Side-chain swaps in a nanobody against arsenate reductase

The target is an arsenate reductase (glutaredoxin) from Alphaproteobacteria.

Target sequence: MKFTLLHNRNCSKSKACLQILENESIDFKIRDYIKDPLSLEEIKDLIQNLLGNKFDILRNKTRKDFENKDLVKFIFENQKNLQRPIFFDGRNYIICRPPDIVLQHI

Starting nanobody, numbered sequentially rather than by an antibody scheme: QVQLVESGGGSVQPGGSLRLSCVVSGYTFSVVSTGWFRQVPGKGLEWVSGIRRDSGRTYYADSVKGRFTISQDNAKNTVYLQMNSLKPEDTAMYYCAAYSRRSRSEPAIYYWGKGTQVTVSS

Modelled complex:
């Protein structure tokens, strides 16, 4: 099982979560999804296995964005709008706001 | 299998205190961490606090930091949430949840209690 941080290098909370993981000296993978975007299959997996409400997965969301209803496609086309950081524990995706939440899942 | 039973909820005036308990039973050796979540009707779950079983390290949401204290007594398989300086916005159903993994090669699973109601009103 491989831990993965879905990382946005320009986000302070994502950088804080990365620092927490590095301080714990665990094996994990960093996915810079801005430079290496998630595939449609990865986004389906993310939505299906997200702990909590799937609509929490978007930052700065507007109600109208959801009224056009294909969340997988919307994220595929707008990956900078993903809420961050997102930690993958090998089964579940967890939005770590605050970043300290990641410590509950390692 | 892991089972969780919460207790200690109730009604209190603003500024008051309550102590929640969560008795964890079953295969408790697989529990990585235990946490408290809360839910106001019509809203999603909000994480409140967590504690790692092995180290006792604690974590808190910003909204409760300084007011709430999570602790554990592993001899009794019980996790506590001491809630001080309670505010009306703390009113919610509080759920205890265990994050459990049988081996590092297997994905983890959450187990949930049925919840205990906390009501803060004058």
């Amino acid at each position: 099982m491989k831990f993965t941080l879905l990382h946005n290098r320009n986000c302070s909370k994502s950088k804080a979560c990365l620092q927490i993981l590095e301080n714990e000296s665990i094996d994990f993978k960093i996915r810079d999804y801005i430079k290496d975007p998630l595939s449609l299959e990865e986004i389906k997996d993310l939505i299906q296995n997200l702990l909590g409400n799937k609509f929490d997965i978007l930052r700065n969301k507007t109600r109208k964005d959801f009224e056009n209803k294909d969340l997988v496609k919307f994220i595929f086309e707008n990956q900078k709008n993903l809420q961050r950081p997102i930690f993958f524990d090998g089964r579940n995706y967890i939005i770590c706001r605050p970043p300290d939440i990641v410590l509950q899942h390692i | 299998q892991v089972q969780l039973v919460e207790s200690g909820g109730g009604s209190v005036q603003p500024g008051g205190s309550l102590r929640l308990s969560c008795v964890v039973s079953g295969y408790t050796f697989s529990v990585v961490s235990t946490g408290w979540f809360r839910q106001v009707p019509g809203k999603g779950l909000e994480w409140v606090s967590g504690i790692r079983r092995d180290s006792g390290r604690t974590y808190y949401a910003d909204s409760v930091k300084g007011r709430f204290t999570i602790s554990q007594d592993n001899a009794k398989n019980t996790v506590y949430l001491q809630m001080n300086s309670l505010k009306p916005e703390d009113t919610a159903m509080y759920y205890c949840a265990a994050y459990s993994r049988r081996s590092r090669s297997e994905p983890a699973i959450y187990y949930w209690g049925k919840g205990t109601q906390v009501t803060v009103s004058s």

Every structure and binding outcome here is a computed prediction, with no experiment behind it.

1. Problem: What does Y99P/Y110I in CDR3 do to the starting design, our first template? Solution: The pair is predicted to be harmless, and the template stays. The tyrosines hydrogen-bond to target D89, Q104 and H105. Their nonpolar replacements sit in a different pose, with P99 against target D100 and I101, its backbone bonded to Q104, and I110 against P98 and I101. This says little about what the original pose tolerates.

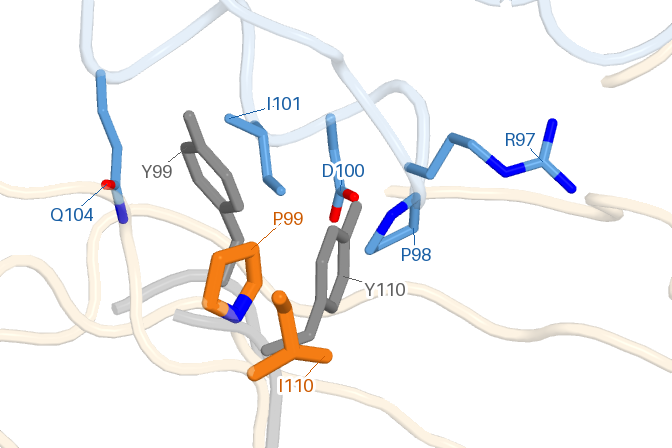
Y99P/Y110I near target P98, D100, I101 and Q104, with the old binder overlaid on the new pose (old side chains gray, new orange, target blue). Throughout, dashed lines are the polar contacts of just the one model drawn; the text goes by what most predictions agree on, which may be fewer bonds.

2. Problem: How does S33H/R101Y, in CDR1 and CDR3, fare? Solution: It brings a large predicted loss. In the template, S33 hydrogen-bonds to the backbone of target Q104, and R101 rests on target M1. The candidate has no reliable pose. Histidine may be too bulky for serine's place, but either swap could be responsible.

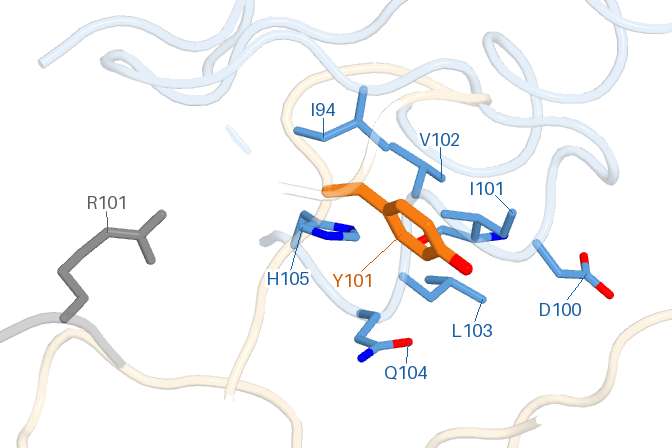
R101Y overlaid on the template's pose, near target L103, Q104 and H105.

3. Problem: What happens with Y99I/P107Y in CDR3? Solution: Predicted binding is about unchanged, so the template stays. I99 gives up tyrosine's hydrogen bond to target D89 and only grazes Q104 and H105. Y107 keeps proline's contact with target R91 and adds D89. As the pose shifts, target Q104 trades a hydrogen bond with binder W47 for one with the backbone of binder I51. Gains and losses seem to cancel.

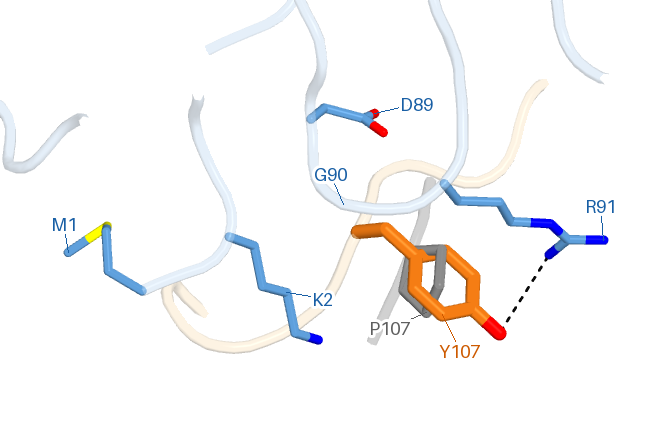
P107Y beside target D89, G90 and R91.

4. Problem: What comes of E106M/Y110P in CDR3? Solution: The pair is predicted to destabilize the complex severely. Binder E106 only brushes target M1, whereas Y110 lies against target L51 and H105 and hydrogen-bonds to Q104 and H105. No dependable pose emerges. Proline lacks tyrosine's ring and hydroxyl, making it the likelier cause, though it is not tested alone.

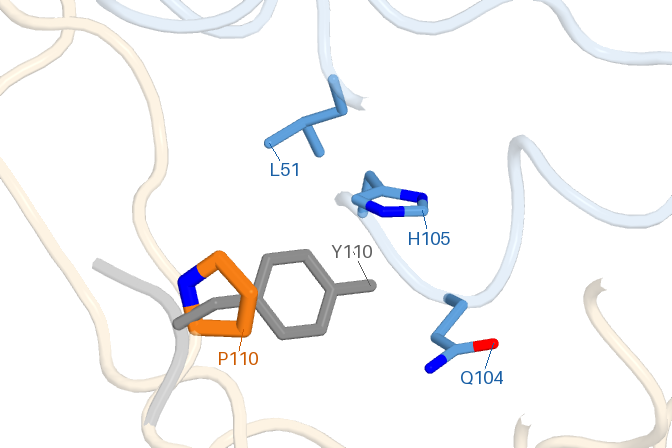
Y110P overlaid on the template's pose, near target L51, Q104 and H105.

5. Problem: How does T34L/A108P, in CDR1 and CDR3, compare? Solution: This candidate is a better predicted binder and becomes the template. Binder position 34 hardly meets target Q104 with either side chain. A108 made a backbone hydrogen bond to target N92; P108 makes one to R91 instead and nestles against D89 and R91. Binder R101 also bonds to the backbone of target D89, and binder R104 reaches target F3. Proline may steady the loop, but the swaps share the credit.

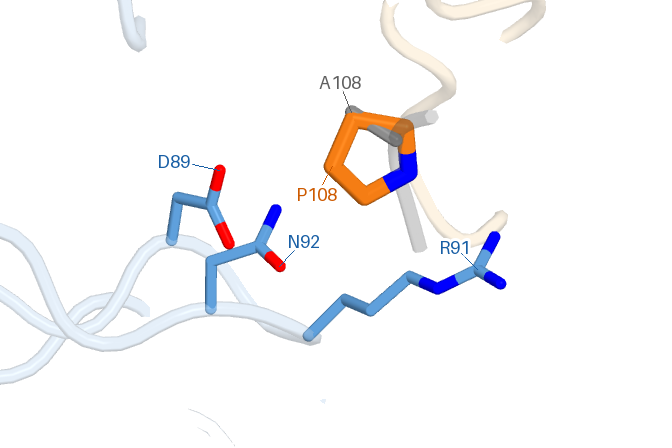
A108P beside target D89, R91 and N92.

6. Problem: What does R104P in CDR3 do? Solution: It is predicted to be harmful. The long arginine lies against target F3, while proline makes no lasting contact. Binder R101 loses its bond to target D89, and P108 its packing against target R91, suggesting that proline here bends the loop away from its partners.

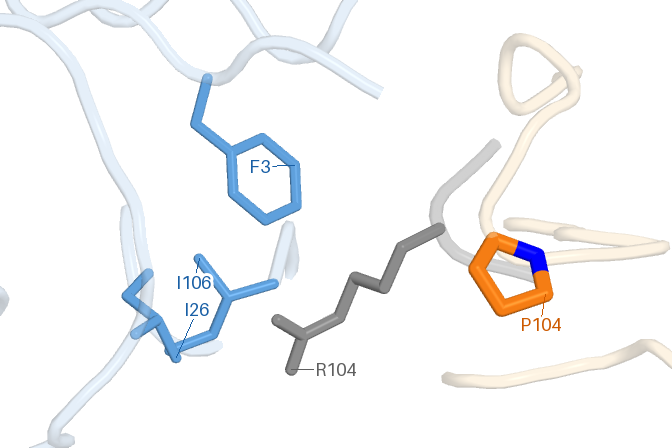
R104P near target F3, I26 and I106.

7. Problem: How does R52V in CDR2 fare? Solution: It makes a far poorer predicted binder, with no trustworthy pose. R52 hydrogen-bonds to the backbone of target L103 and I106, at the end of the chain. Valine is short and has no side-chain donor, so the swap probably removes an anchor.

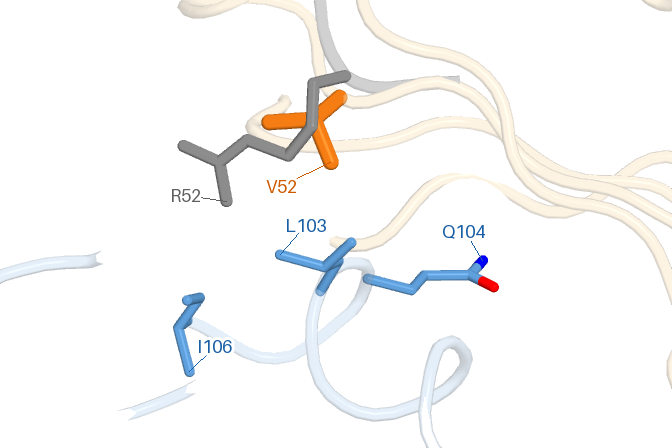
R52V overlaid on the template's pose, near target L103, Q104 and I106.

8. Problem: What happens with V32L/Y110F, in CDR1 and CDR3? Solution: The predicted loss is large, and no convincing pose remains. V32 only skims target I106. Phenylalanine keeps the ring that Y110 sets against target L51 and H105, but lacks the hydroxyl for hydrogen bonding to H105. That may matter, although crowding by the larger L32 cannot be excluded.

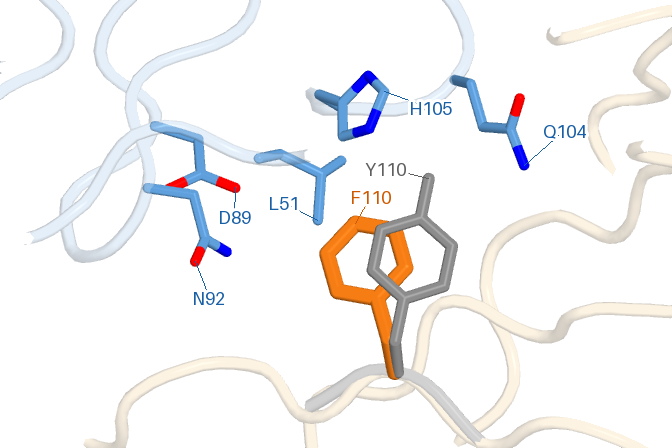
Y110F overlaid on the template's pose, near target L51, D89 and H105.

9. Problem: What comes of Y99T in CDR3? Solution: The swap is predicted to stabilize the complex and joins the template. Y99 spanned target D89, Q104 and H105. The smaller threonine hydrogen-bonds to the Q104 backbone and leans on H105. Binder S33 and the L34 backbone gain bonds to target Q104, and R52 settles against target L103, while binder R101, R104 and P108 each lose a contact. Less bulk may let CDR1 and CDR2 close in on the target's last helix.

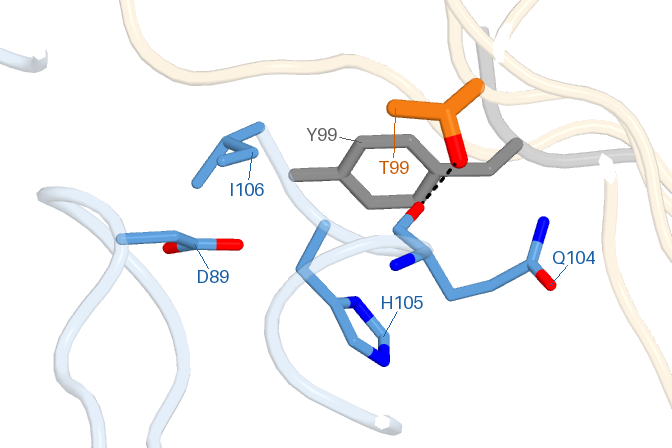
Y99T beside target D89, Q104 and H105.

10. Problem: How does F29S/Y59G, in CDR1 and CDR2, compare? Solution: The pair yields a predicted gain and is carried into the template. Binder position 29 has no steady contact before or after. Y59 covered target D100, L103 and Q104, with hydrogen bonds to the backbone of the last two, while glycine scarcely reaches the surface. Binder S33, L34 and R52 each lose a hydrogen bond too. In exchange, R52 forms a salt bridge with target E24, S55 hydrogen-bonds to E24, and V32 meets target I106. Removing the ring may free CDR2 to approach that acid, though both swaps could contribute.

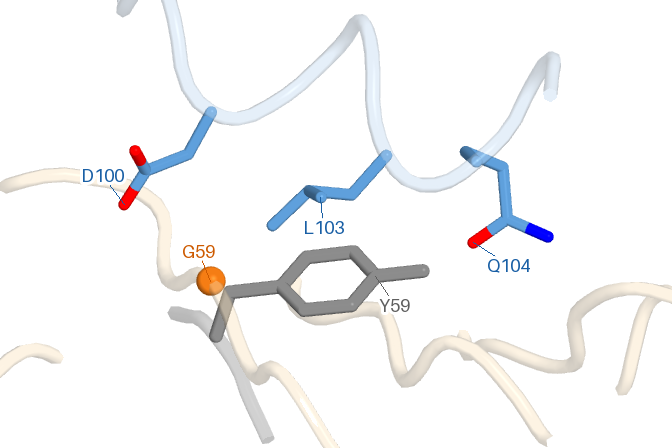
Y59G beside target D100, L103 and Q104.

11. Problem: What does T99R in CDR3 do? Solution: It is predicted to be very harmful. Arginine replaces threonine's bond to target Q104 with a salt bridge to D89 and bonds to the backbone of H105 and I106. However, the pose shifts: binder F37 moves from target Q104 to L51, and binder V32 and W47 lose packing against target I106 and D100, respectively. The long side chain seems to win its contacts at the expense of the overall fit.

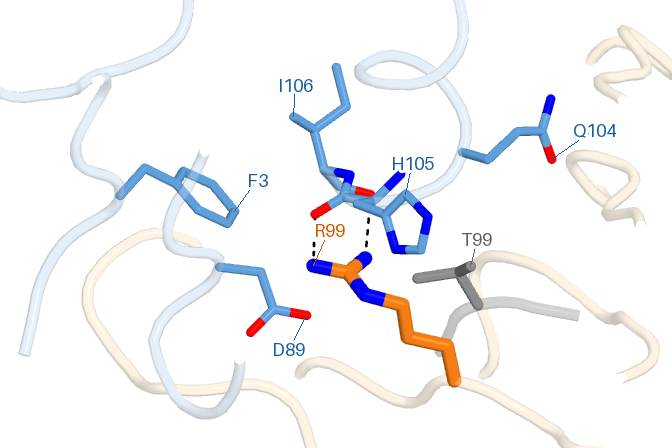
T99R among target D89, Q104, H105 and I106.

12. Problem: How does Y110I in CDR3 fare alone? Solution: It is predicted to destabilize the complex greatly, leaving no reliable pose. Y110 now hydrogen-bonds to target D89 and H105 and rests against H105. Isoleucine supplies neither hydroxyl nor ring. Candidate 1 tolerates it alongside Y99P in another pose, so the need for tyrosine appears tied to this binding arrangement.

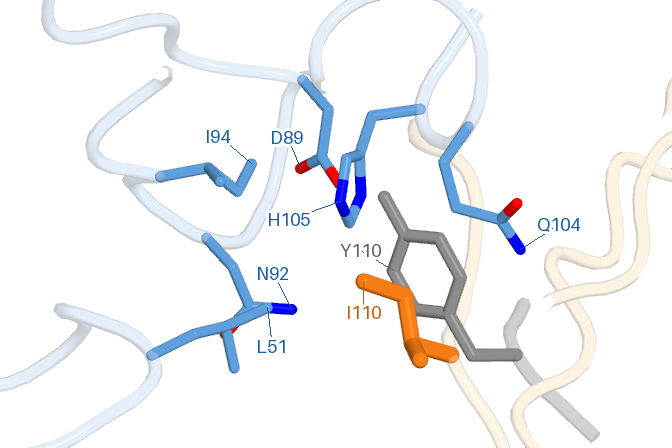
Y110I near target D89, Q104 and H105.

13. Problem: What happens with S33L/Y110H, in CDR1 and CDR3? Solution: The candidate is a much poorer predicted binder, without a dependable pose. S33 fits against target Q104 and hydrogen-bonds to the L103 and Q104 backbone, where leucine would add bulk and remove the hydroxyl. Histidine is polar but shorter than Y110, and may not reach target D89. The two effects cannot be separated.

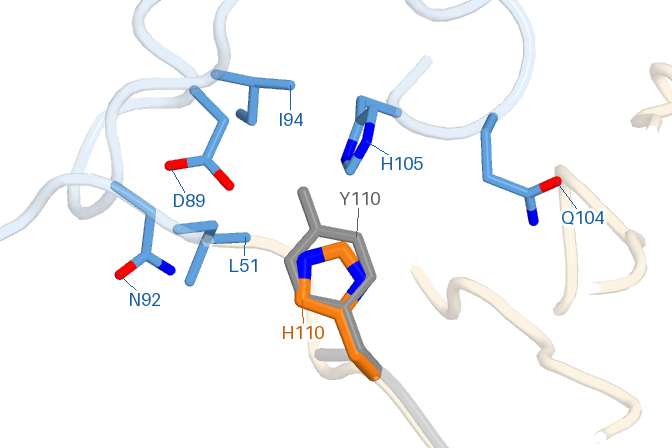
Y110H overlaid on the template's pose, near target D89, Q104 and H105.

14. Problem: What comes of S105P in CDR3? Solution: A large predicted loss follows. Serine only grazes target M1, and proline holds no contact, so local interactions explain little. The pose shifts, costing the contacts of binder V32, S33 and T99 with target I106, Q104 and H105, respectively. Proline's restricted backbone may reshape the loop and displace the whole nanobody.

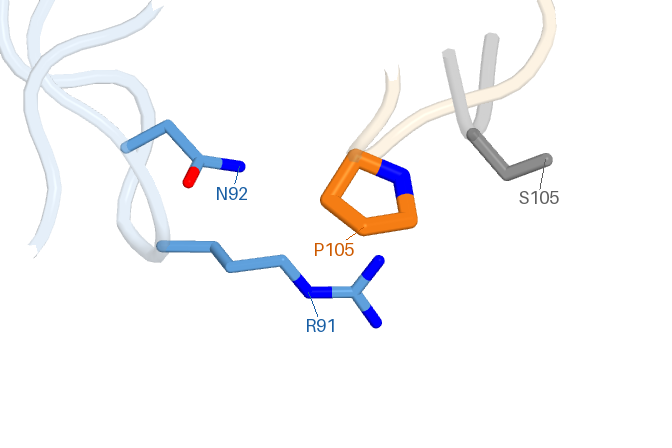
S105P near target R91 and N92, with the old binder overlaid on the new pose.

15. Problem: How does S33A/L34T in CDR1 compare? Solution: It is predicted to be harmless, and the template stays. Alanine loses serine's hydrogen bonds but still touches target Q104, while position 34 remains peripheral. Binder R52 and T99 gain bonds to target L103 and Q104, respectively, as V32 and T99 lose some packing. Small size may matter more than the hydroxyl at binder position 33.

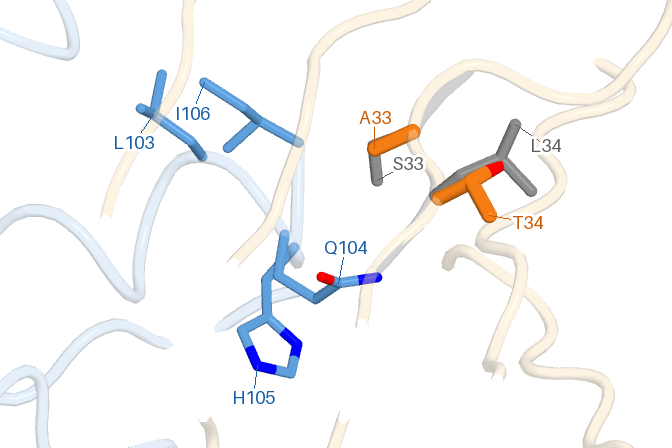
S33A/L34T near target L103, Q104 and H105.

16. Problem: What does P108E in CDR3 do? Solution: It is predicted to be strongly harmful, and no credible pose is found. P108 sits against target F3 and D89. Glutamate would put a negative charge beside an aromatic ring and another acid, plausibly a worse match than the compact, uncharged alanine or proline.

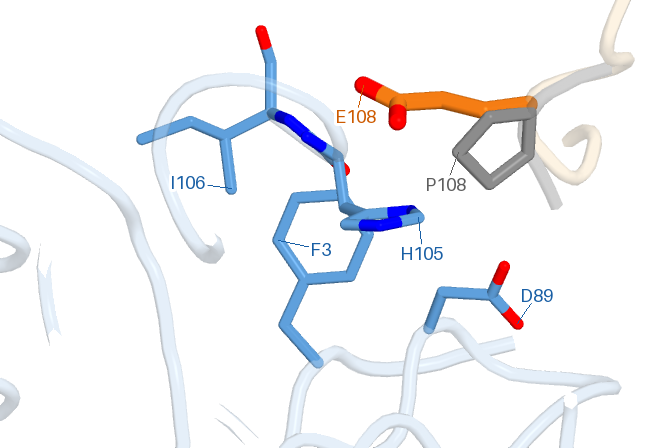
P108E overlaid on the template's pose, near target F3 and D89.

17. Problem: How does the CDR2 reversion G59Y fare? Solution: The predicted loss is large, with no reliable pose. G59 leaves space beside target D100 and L103, and refilling it may obstruct CDR2's approach to target E24. Yet earlier templates carrying F29 accommodate Y59, so crowding alone is an incomplete explanation. Glycine is favored at least when the binder has S29.

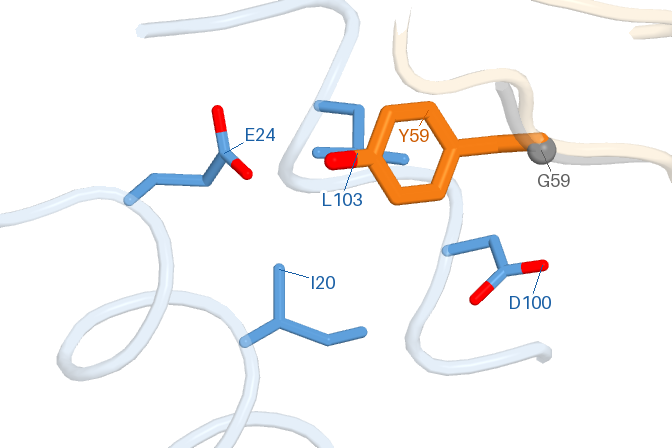
G59Y overlaid on the template's pose, near target E24, D100 and L103.

18. Problem: What happens with the double reversion G59Y/T99Y, in CDR2 and CDR3? Solution: It too is a far poorer predicted binder and lacks a convincing pose. Large rings replace G59, near target L103, and T99, which bonds to target Q104. G59Y is already damaging alone, so T99Y's share is unclear, but restoring both tyrosines offers no rescue.

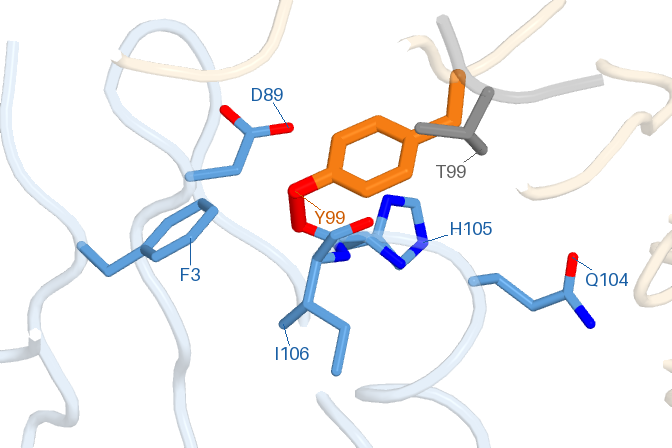
T99Y near target D89, Q104 and H105.

19. Problem: What comes of L34Y in CDR1? Solution: It makes no real predicted difference, and the template stays. Tyrosine, like leucine and threonine, only brushes target Q104. This side chain probably points away from the interface.

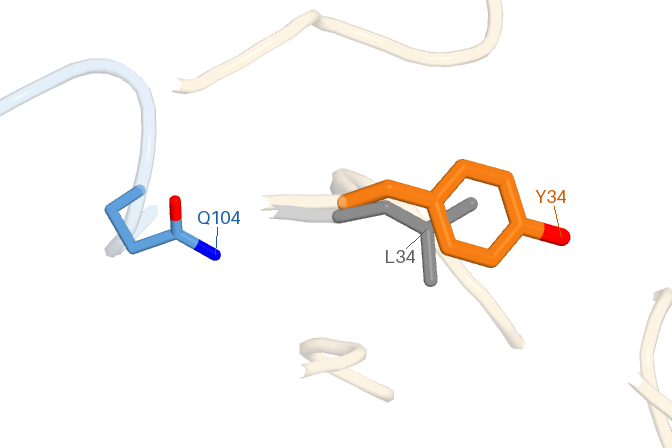
L34Y near target Q104.

The best design is candidate 10, which carries F29S/T34L/Y59G/Y99T/A108P. It is a far better predicted binder than the start, and its modelled interface is confident.

Final sequence: QVQLVESGGGSVQPGGSLRLSCVVSGYTSSVVSLGWFRQVPGKGLEWVSGIRRDSGRTGYADSVKGRFTISQDNAKNTVYLQMNSLKPEDTAMYYCAATSRRSRSEPPIYYWGKGTQVTVSS

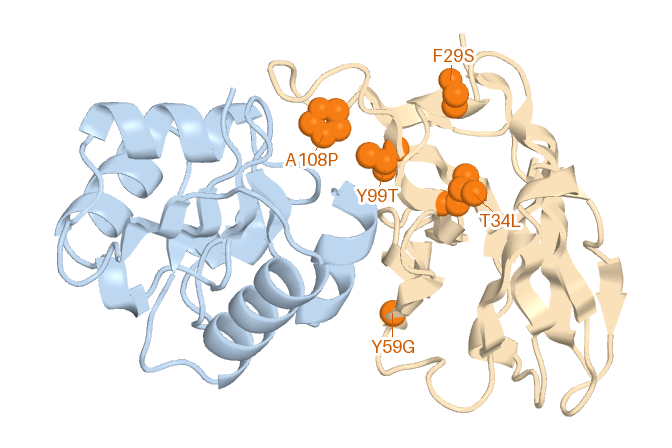
The final complex, with the target pale blue, the binder pale orange and side chains that differ from the start as orange spheres.

The predictions favor a binder that fits closely around the target's last helix and tail, from P98 to I106. Binder framework residues W47 and F37 supply aromatic packing against target Q104, with W47 also covering P98, D100 and I101. Around them, small side chains do best: serine or alanine at binder 33, threonine at 99 and, alongside S29, glycine at 59.

On one flank, the models favor long, positive side chains, with binder R52 and R57 pairing with target E24, supported by a hydrogen bond from S55. R52 also holds the target's I106 backbone. On the other flank, they favor tyrosine at binder 110, bridging target D89 and H105, and a compact, uncharged residue such as proline at 108, against target F3 and D89. Binder position 34 is permissive.

In this pose, the predictions argue against losing binder R52 or Y110, placing an acid at 108, putting arginine at 99, restoring tyrosine at 59 or introducing proline at 104 or 105. Bulk at 33 is also suspect, although it is only tested in pairs. Above all, they favor a snug overall fit over extra contacts from any one large side chain.